The target is coagulation factor V from Scleractinia, possibly a single domain of it.

Target sequence: MVCHRPSPILLIGLLCFVLTFGEEGDNGCFEALGIQSGEFDDGEIAASSMLKNFSSTDAWCPPKVDENQYLQVDLSRKTEITKLATQGEIGSKDRHVKTYALLYSDDGKKWKQYESHGKEKIFQANNDSFTVHHNLLDKPLVTRYIRVNPRTWENAICLRLELYGCDV

Starting minibinder sequence: QENDDDYEILKAYIEKSRDDSNIYAVRGVFRNKKTGKYKGVNARVVDGKLEPKKKVSDSIYEKLDEKVKEALQ

All structures and effects on binding described here are computed, and none has been measured experimentally.

## Round 1: Y13→F

In the binder's first strand, Y13 rests on target V132 and hydrogen-bonds to the backbone of target F130 and V132. Mutation to phenylalanine is expected to hurt, so the starting design remains the incumbent. The variant has no reliable pose, plausibly because the missing hydroxyl helps fix the ring against the target.

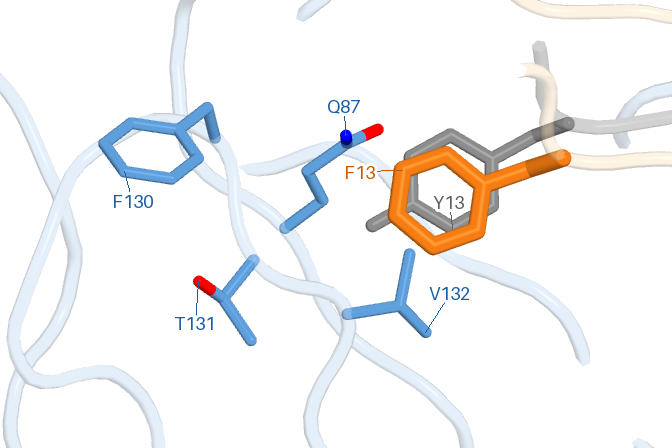
Y13→F, with the old side chain in gray, the new one in orange and target Q87, F130, T131 and V132 in blue. Each close-up shows one of several predicted models, with close polar atoms joined by dashes; the discussion ignores those that don't recur across predictions.

## Round 2: R18→Y

Binder loop residue R18 lies against target L33, and its backbone hydrogen-bonds to target E39. With tyrosine here, predicted binding is greatly reduced. No convincing docked arrangement emerges; a rigid ring may fit poorly where flexible, positive arginine sits beside an acidic target loop.

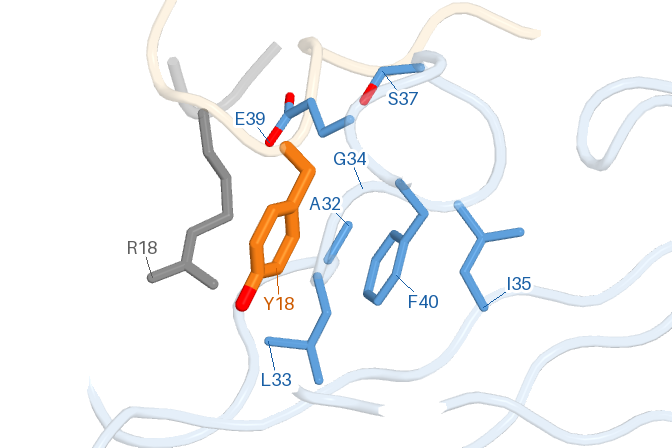
R18→Y, laid onto the incumbent's pose near target A32, L33 and E39.

## Round 3: S17→K and K39→M

Binder loop residue S17 hydrogen-bonds to target E39, while K39 in the binder's third strand only grazes target I90. Together, the mutations are predicted to be very damaging. The variant cannot be placed with confidence. Losing the serine's short hydrogen bond is a likely cause, but the two effects cannot be separated.

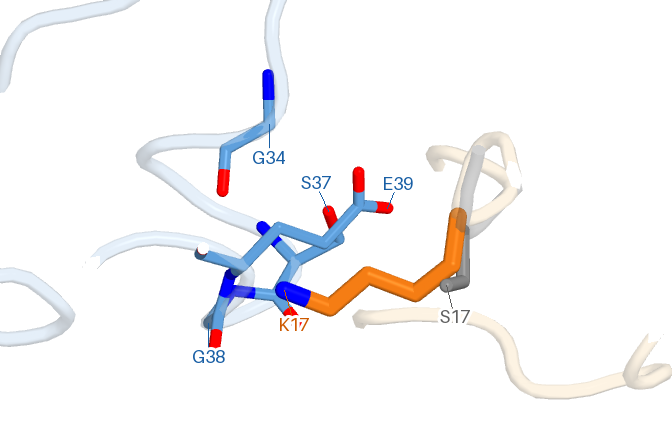
S17→K, laid onto the incumbent's pose near target S37, G38 and E39.

## Round 4: L10→I and D19→K

L10 in the binder's first strand has no lasting target contact, whereas its loop residue D19 presses against the likewise negative target E39. The pair is expected to enhance affinity, and both mutations enter the incumbent. Binder K19 still rests on target E39 and adds a backbone hydrogen bond to it, while I10 stays uninvolved. Relief of charge repulsion is a reasonable explanation, although neither mutation is tested alone.

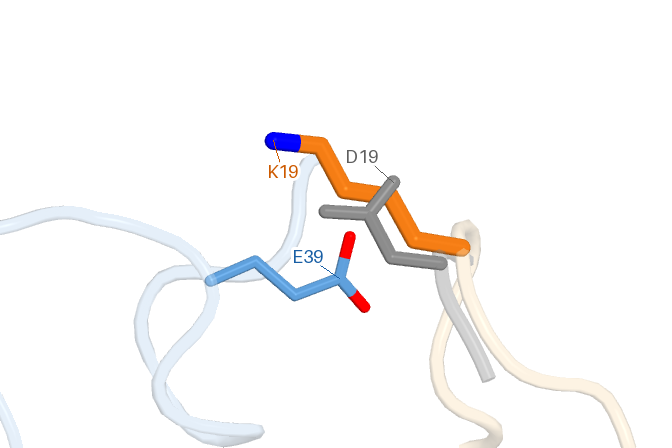
D19→K beside target E39.

## Round 5: Y13→G

Binder Y13 now lies on target T131 and V132 and hydrogen-bonds to the latter's backbone. Glycine is expected to reduce affinity sharply. No dependable pose remains. Since phenylalanine costs less, the ring probably contributes alongside the hydroxyl, and glycine's flexibility may also loosen the strand.

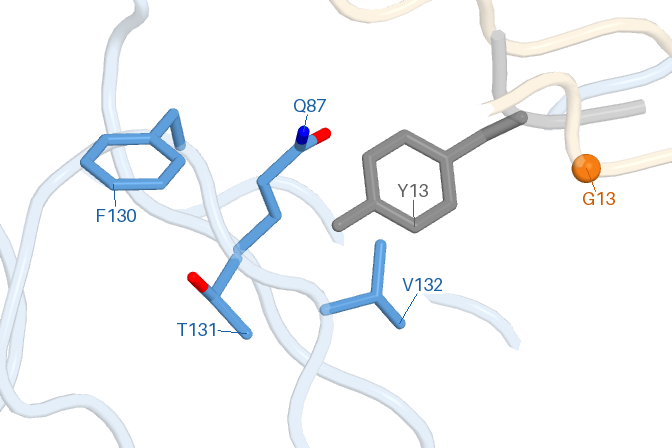
Y13→G near target F130, T131 and V132.

## Round 6: R27→P

R27, in the binder's second strand, hydrogen-bonds to target Q36 and Q87 and lies against target Q36 and the similarly charged R160. Proline is predicted to be damaging. It merely brushes target R160, and new contacts from binder A25 to target Q36 and binder N42 to target D58 do not compensate. Losing arginine's hydrogen bonds and placing proline in a strand probably outweigh any relief of repulsion.

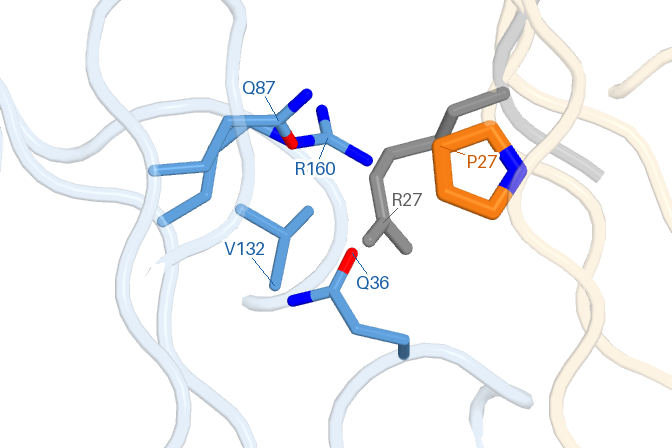
R27→P among target Q36, Q87, V132 and R160.

## Round 7: K37→N

K37, in the binder's third strand, leans on target S92. With asparagine, predicted binding is essentially unchanged, and the incumbent keeps lysine. Binder N37 retains the contact and adds a hydrogen bond to the same serine, which may do little more than replace a bond to water.

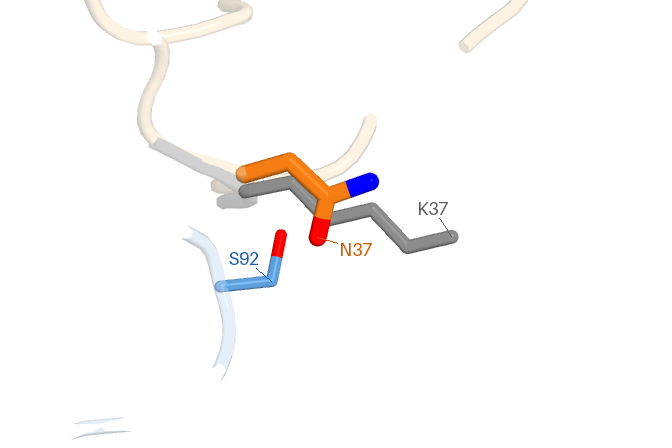
K37→N beside target S92.

## Round 8: K53→H

Binder loop residue K53 forms a hydrogen bond with target T57 and a salt bridge with target D58. Histidine is expected to help and is carried forward. It rests on target T57 and hydrogen-bonds to the backbone of target Q36. The pose shifts: binder E15 meets target A32, binder R18 pairs backbone to backbone with that alanine, and binder A25 meets target Q36. This broader fit appears to be worth more than lysine's salt bridge.

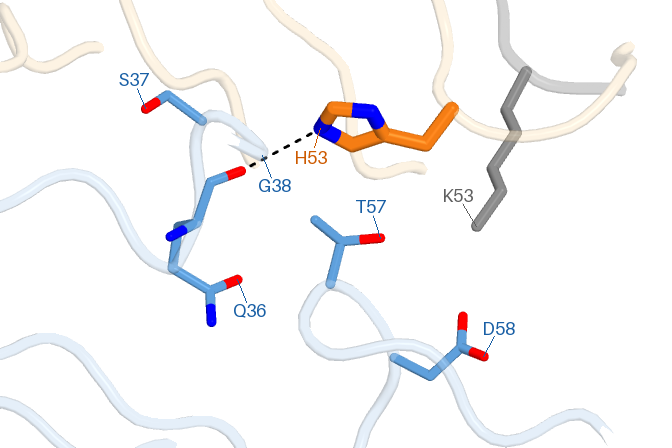
K53→H near target Q36, T57 and D58.

## Round 9: S17→P

In the incumbent, binder S17 hydrogen-bonds to both target S37 and E39. Proline is expected to hurt severely. The variant finds no well-defined position on the target. Proline has neither a hydroxyl nor a backbone NH, so it probably removes these bonds while also constraining the loop.

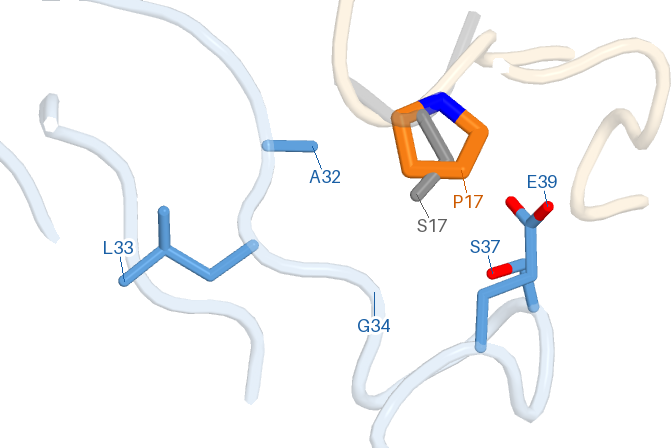
S17→P near target A32, S37 and E39.

## Round 10: A12→L

A12, in the binder's first strand, makes no persistent contact with the target. Predicted binding is improved by leucine, which joins the incumbent. L12 has no regular target partner either. Elsewhere, binder R27 gains contact with target V132, binder R18 leaves target L33, and binder N42 loses a hydrogen bond to the backbone of target T57. These changes do not clearly explain the gain; leucine may stabilize the strand itself.

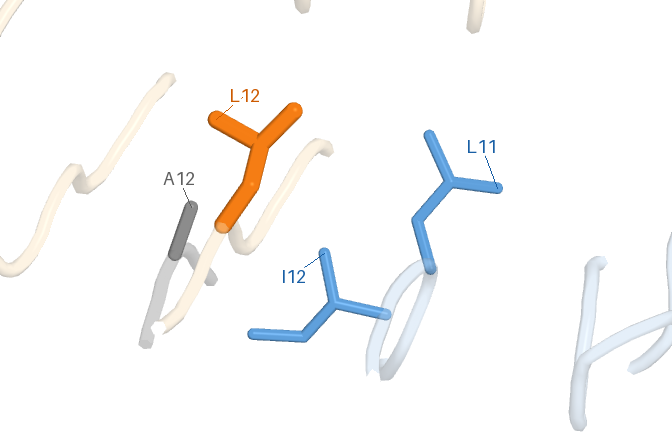
A12→L with target L11 and I12.

## Round 11: E15→I

E15, in the binder's first strand, touches target A32 and Y164 and hydrogen-bonds to that tyrosine, despite lying near the negative target E162. Isoleucine is predicted to be highly damaging. It contacts target Q36 in a shifted pose. Binder K11, Y13 and R18 gain contacts, but the binder loop loses its hydrogen bonds to target S37 and A32, and binder K19 no longer rests on target E31. Glutamate's bond to target Y164 therefore seems to help align the loop.

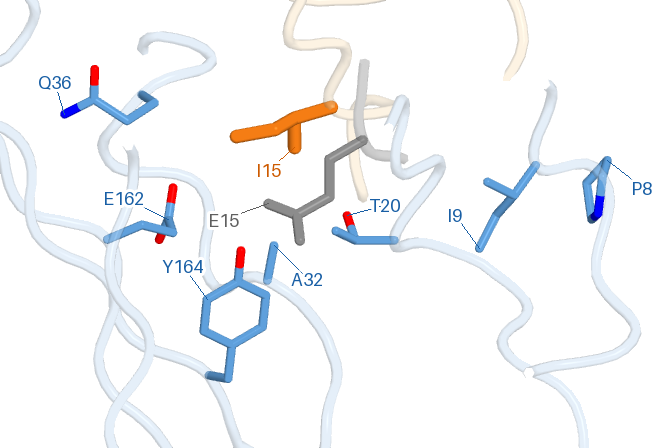
E15→I with target A32, Q36, E162 and Y164.

## Round 12: Y24→R

Y24, in the binder's second strand, only skims target S37. Arginine is expected to reduce affinity greatly. It finds no stable target partner, and the binder shifts, losing the same loop contacts as in round 11 while gaining others with target L33, Q36 and E39. Tyrosine may support the binder's own shape, as its direct contact seems too slight to explain the loss.

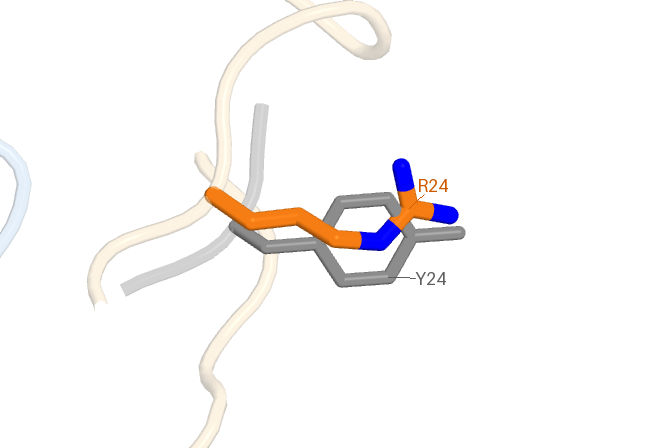
Y24→R, with no target residue close enough to be drawn.

## Round 13: R18→Q and A43→I

Binder R18 shares a backbone hydrogen bond with target A32 and a salt bridge with target D167; A43, in the binder's third strand, scarcely reaches target Q36. Predicted binding is much reduced for the double mutant. It yields no trustworthy pose. Neutral glutamine cannot keep the salt bridge, but the bulkier isoleucine could also be responsible.

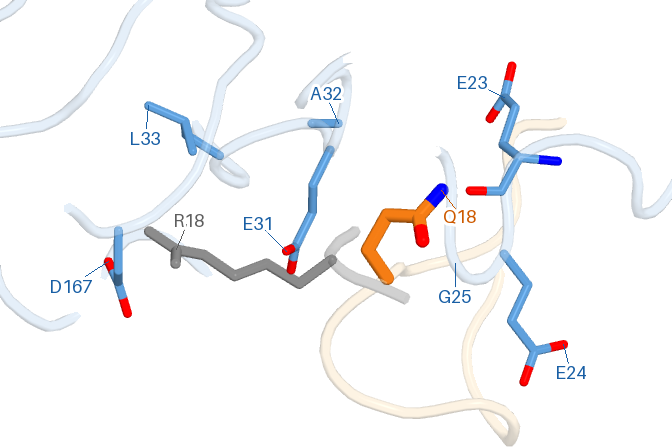
R18→Q near target E31, A32 and D167.

## Round 14: S17→P and R18→S

Binder S17 bonds to target S37 and E39, and its neighbor R18 to target A32 and D167. Replacing both is expected to hurt badly. Binder P17 takes over the backbone pairing with target A32, and binder S18 lies on target E31. Binder K11 and K16 gain contacts, while binder R44 and H53 come away from target S37. Although a pose forms, unlike with proline alone, it apparently cannot make up for the original polar side-chain bonds.

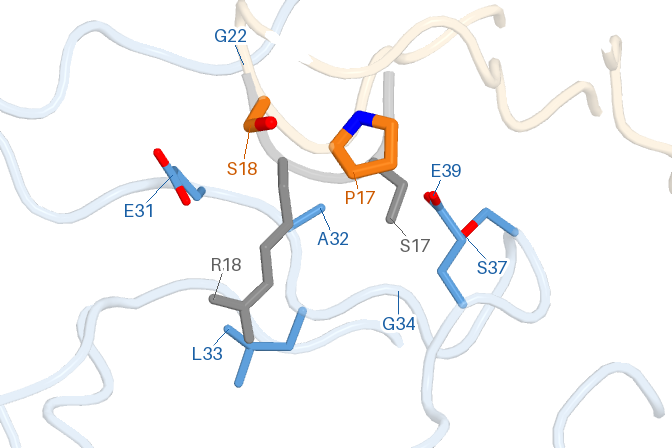
S17→P and R18→S near target E31, A32, S37 and E39.

## Round 15: I14→V and A71→E

Neither I14 in the binder's first strand nor A71 in its helix touches the target consistently. The mutations are predicted to be tolerated, with no clear gain, and the incumbent stands. Binder V14 brushes target V18 and T20, and binder E71 rests on target L19. These contacts outside the main site seem to add little.

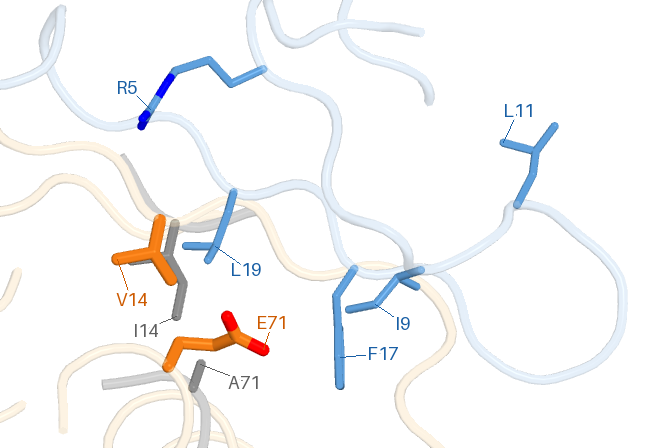
I14→V and A71→E with target residues including L11, F17 and L19.

## Round 16: I14→V

Binder I14, which lacks a regular target contact, is now mutated alone. Predicted binding is about the same, so isoleucine stays. Binder V14 forms a backbone-to-backbone hydrogen bond with target T20, without apparent benefit. Both side chains are β-branched and probably suit the strand similarly.

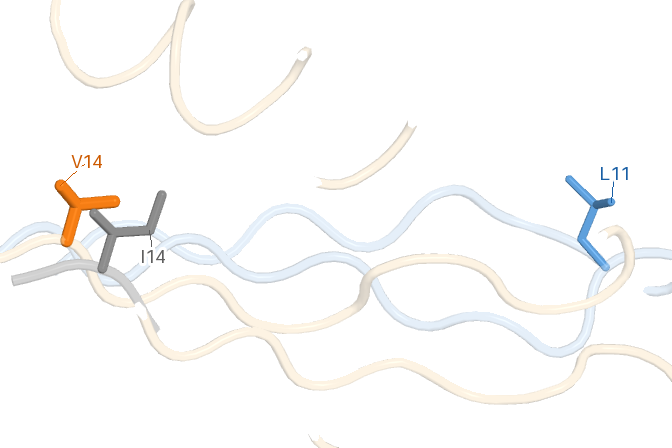
I14→V with target L11.

## What the predictions favor

The best design carries L10→I, A12→L, D19→K and K53→H. Its predicted binding is greatly improved over the start, and its interface is modeled with confidence.

Final sequence: QENDDDYEIIKLYIEKSRKDSNIYAVRGVFRNKKTGKYKGVNARVVDGKLEPHKKVSDSIYEKLDEKVKEALQ

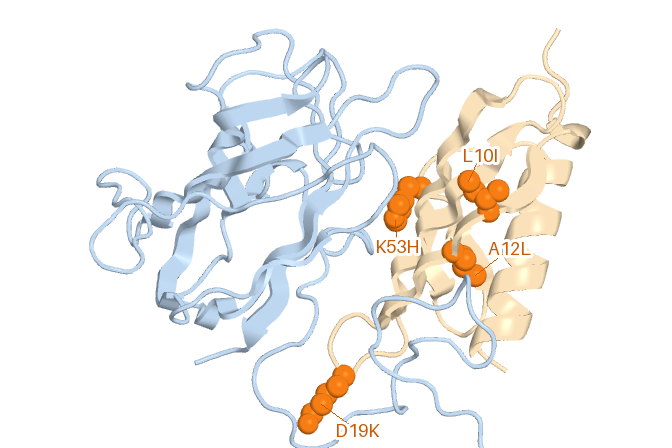
The final complex, with the target in pale blue, the binder in pale orange and the side chains that differ from the start as orange spheres.

The predictions favor precisely placed polar groups on the binder's strands: tyrosine at 13 against target V132, glutamate at 15 bonding to target Y164, and arginine at 27 reaching target Q87. Binder V29 and Y38 cover the hydrophobic target F130, although neither is tested by mutation.

Facing the target's acidic loops, the favored binder loop has a small hydrogen-bonding serine at 17, arginine at 18 for target D167 and, on the evidence of a paired mutation, lysine rather than aspartate at 19. Histidine is preferred to lysine at binder position 53, and leucine at 12 and tyrosine at 24 are favored despite little direct contact.

The predictions argue against proline at binder positions 17 or 27, trimming Y13, or exchanging E15 for isoleucine, R18 for tyrosine or Y24 for arginine. They favor keeping the hydrogen-bond network aligned, even where that leaves like charges close together.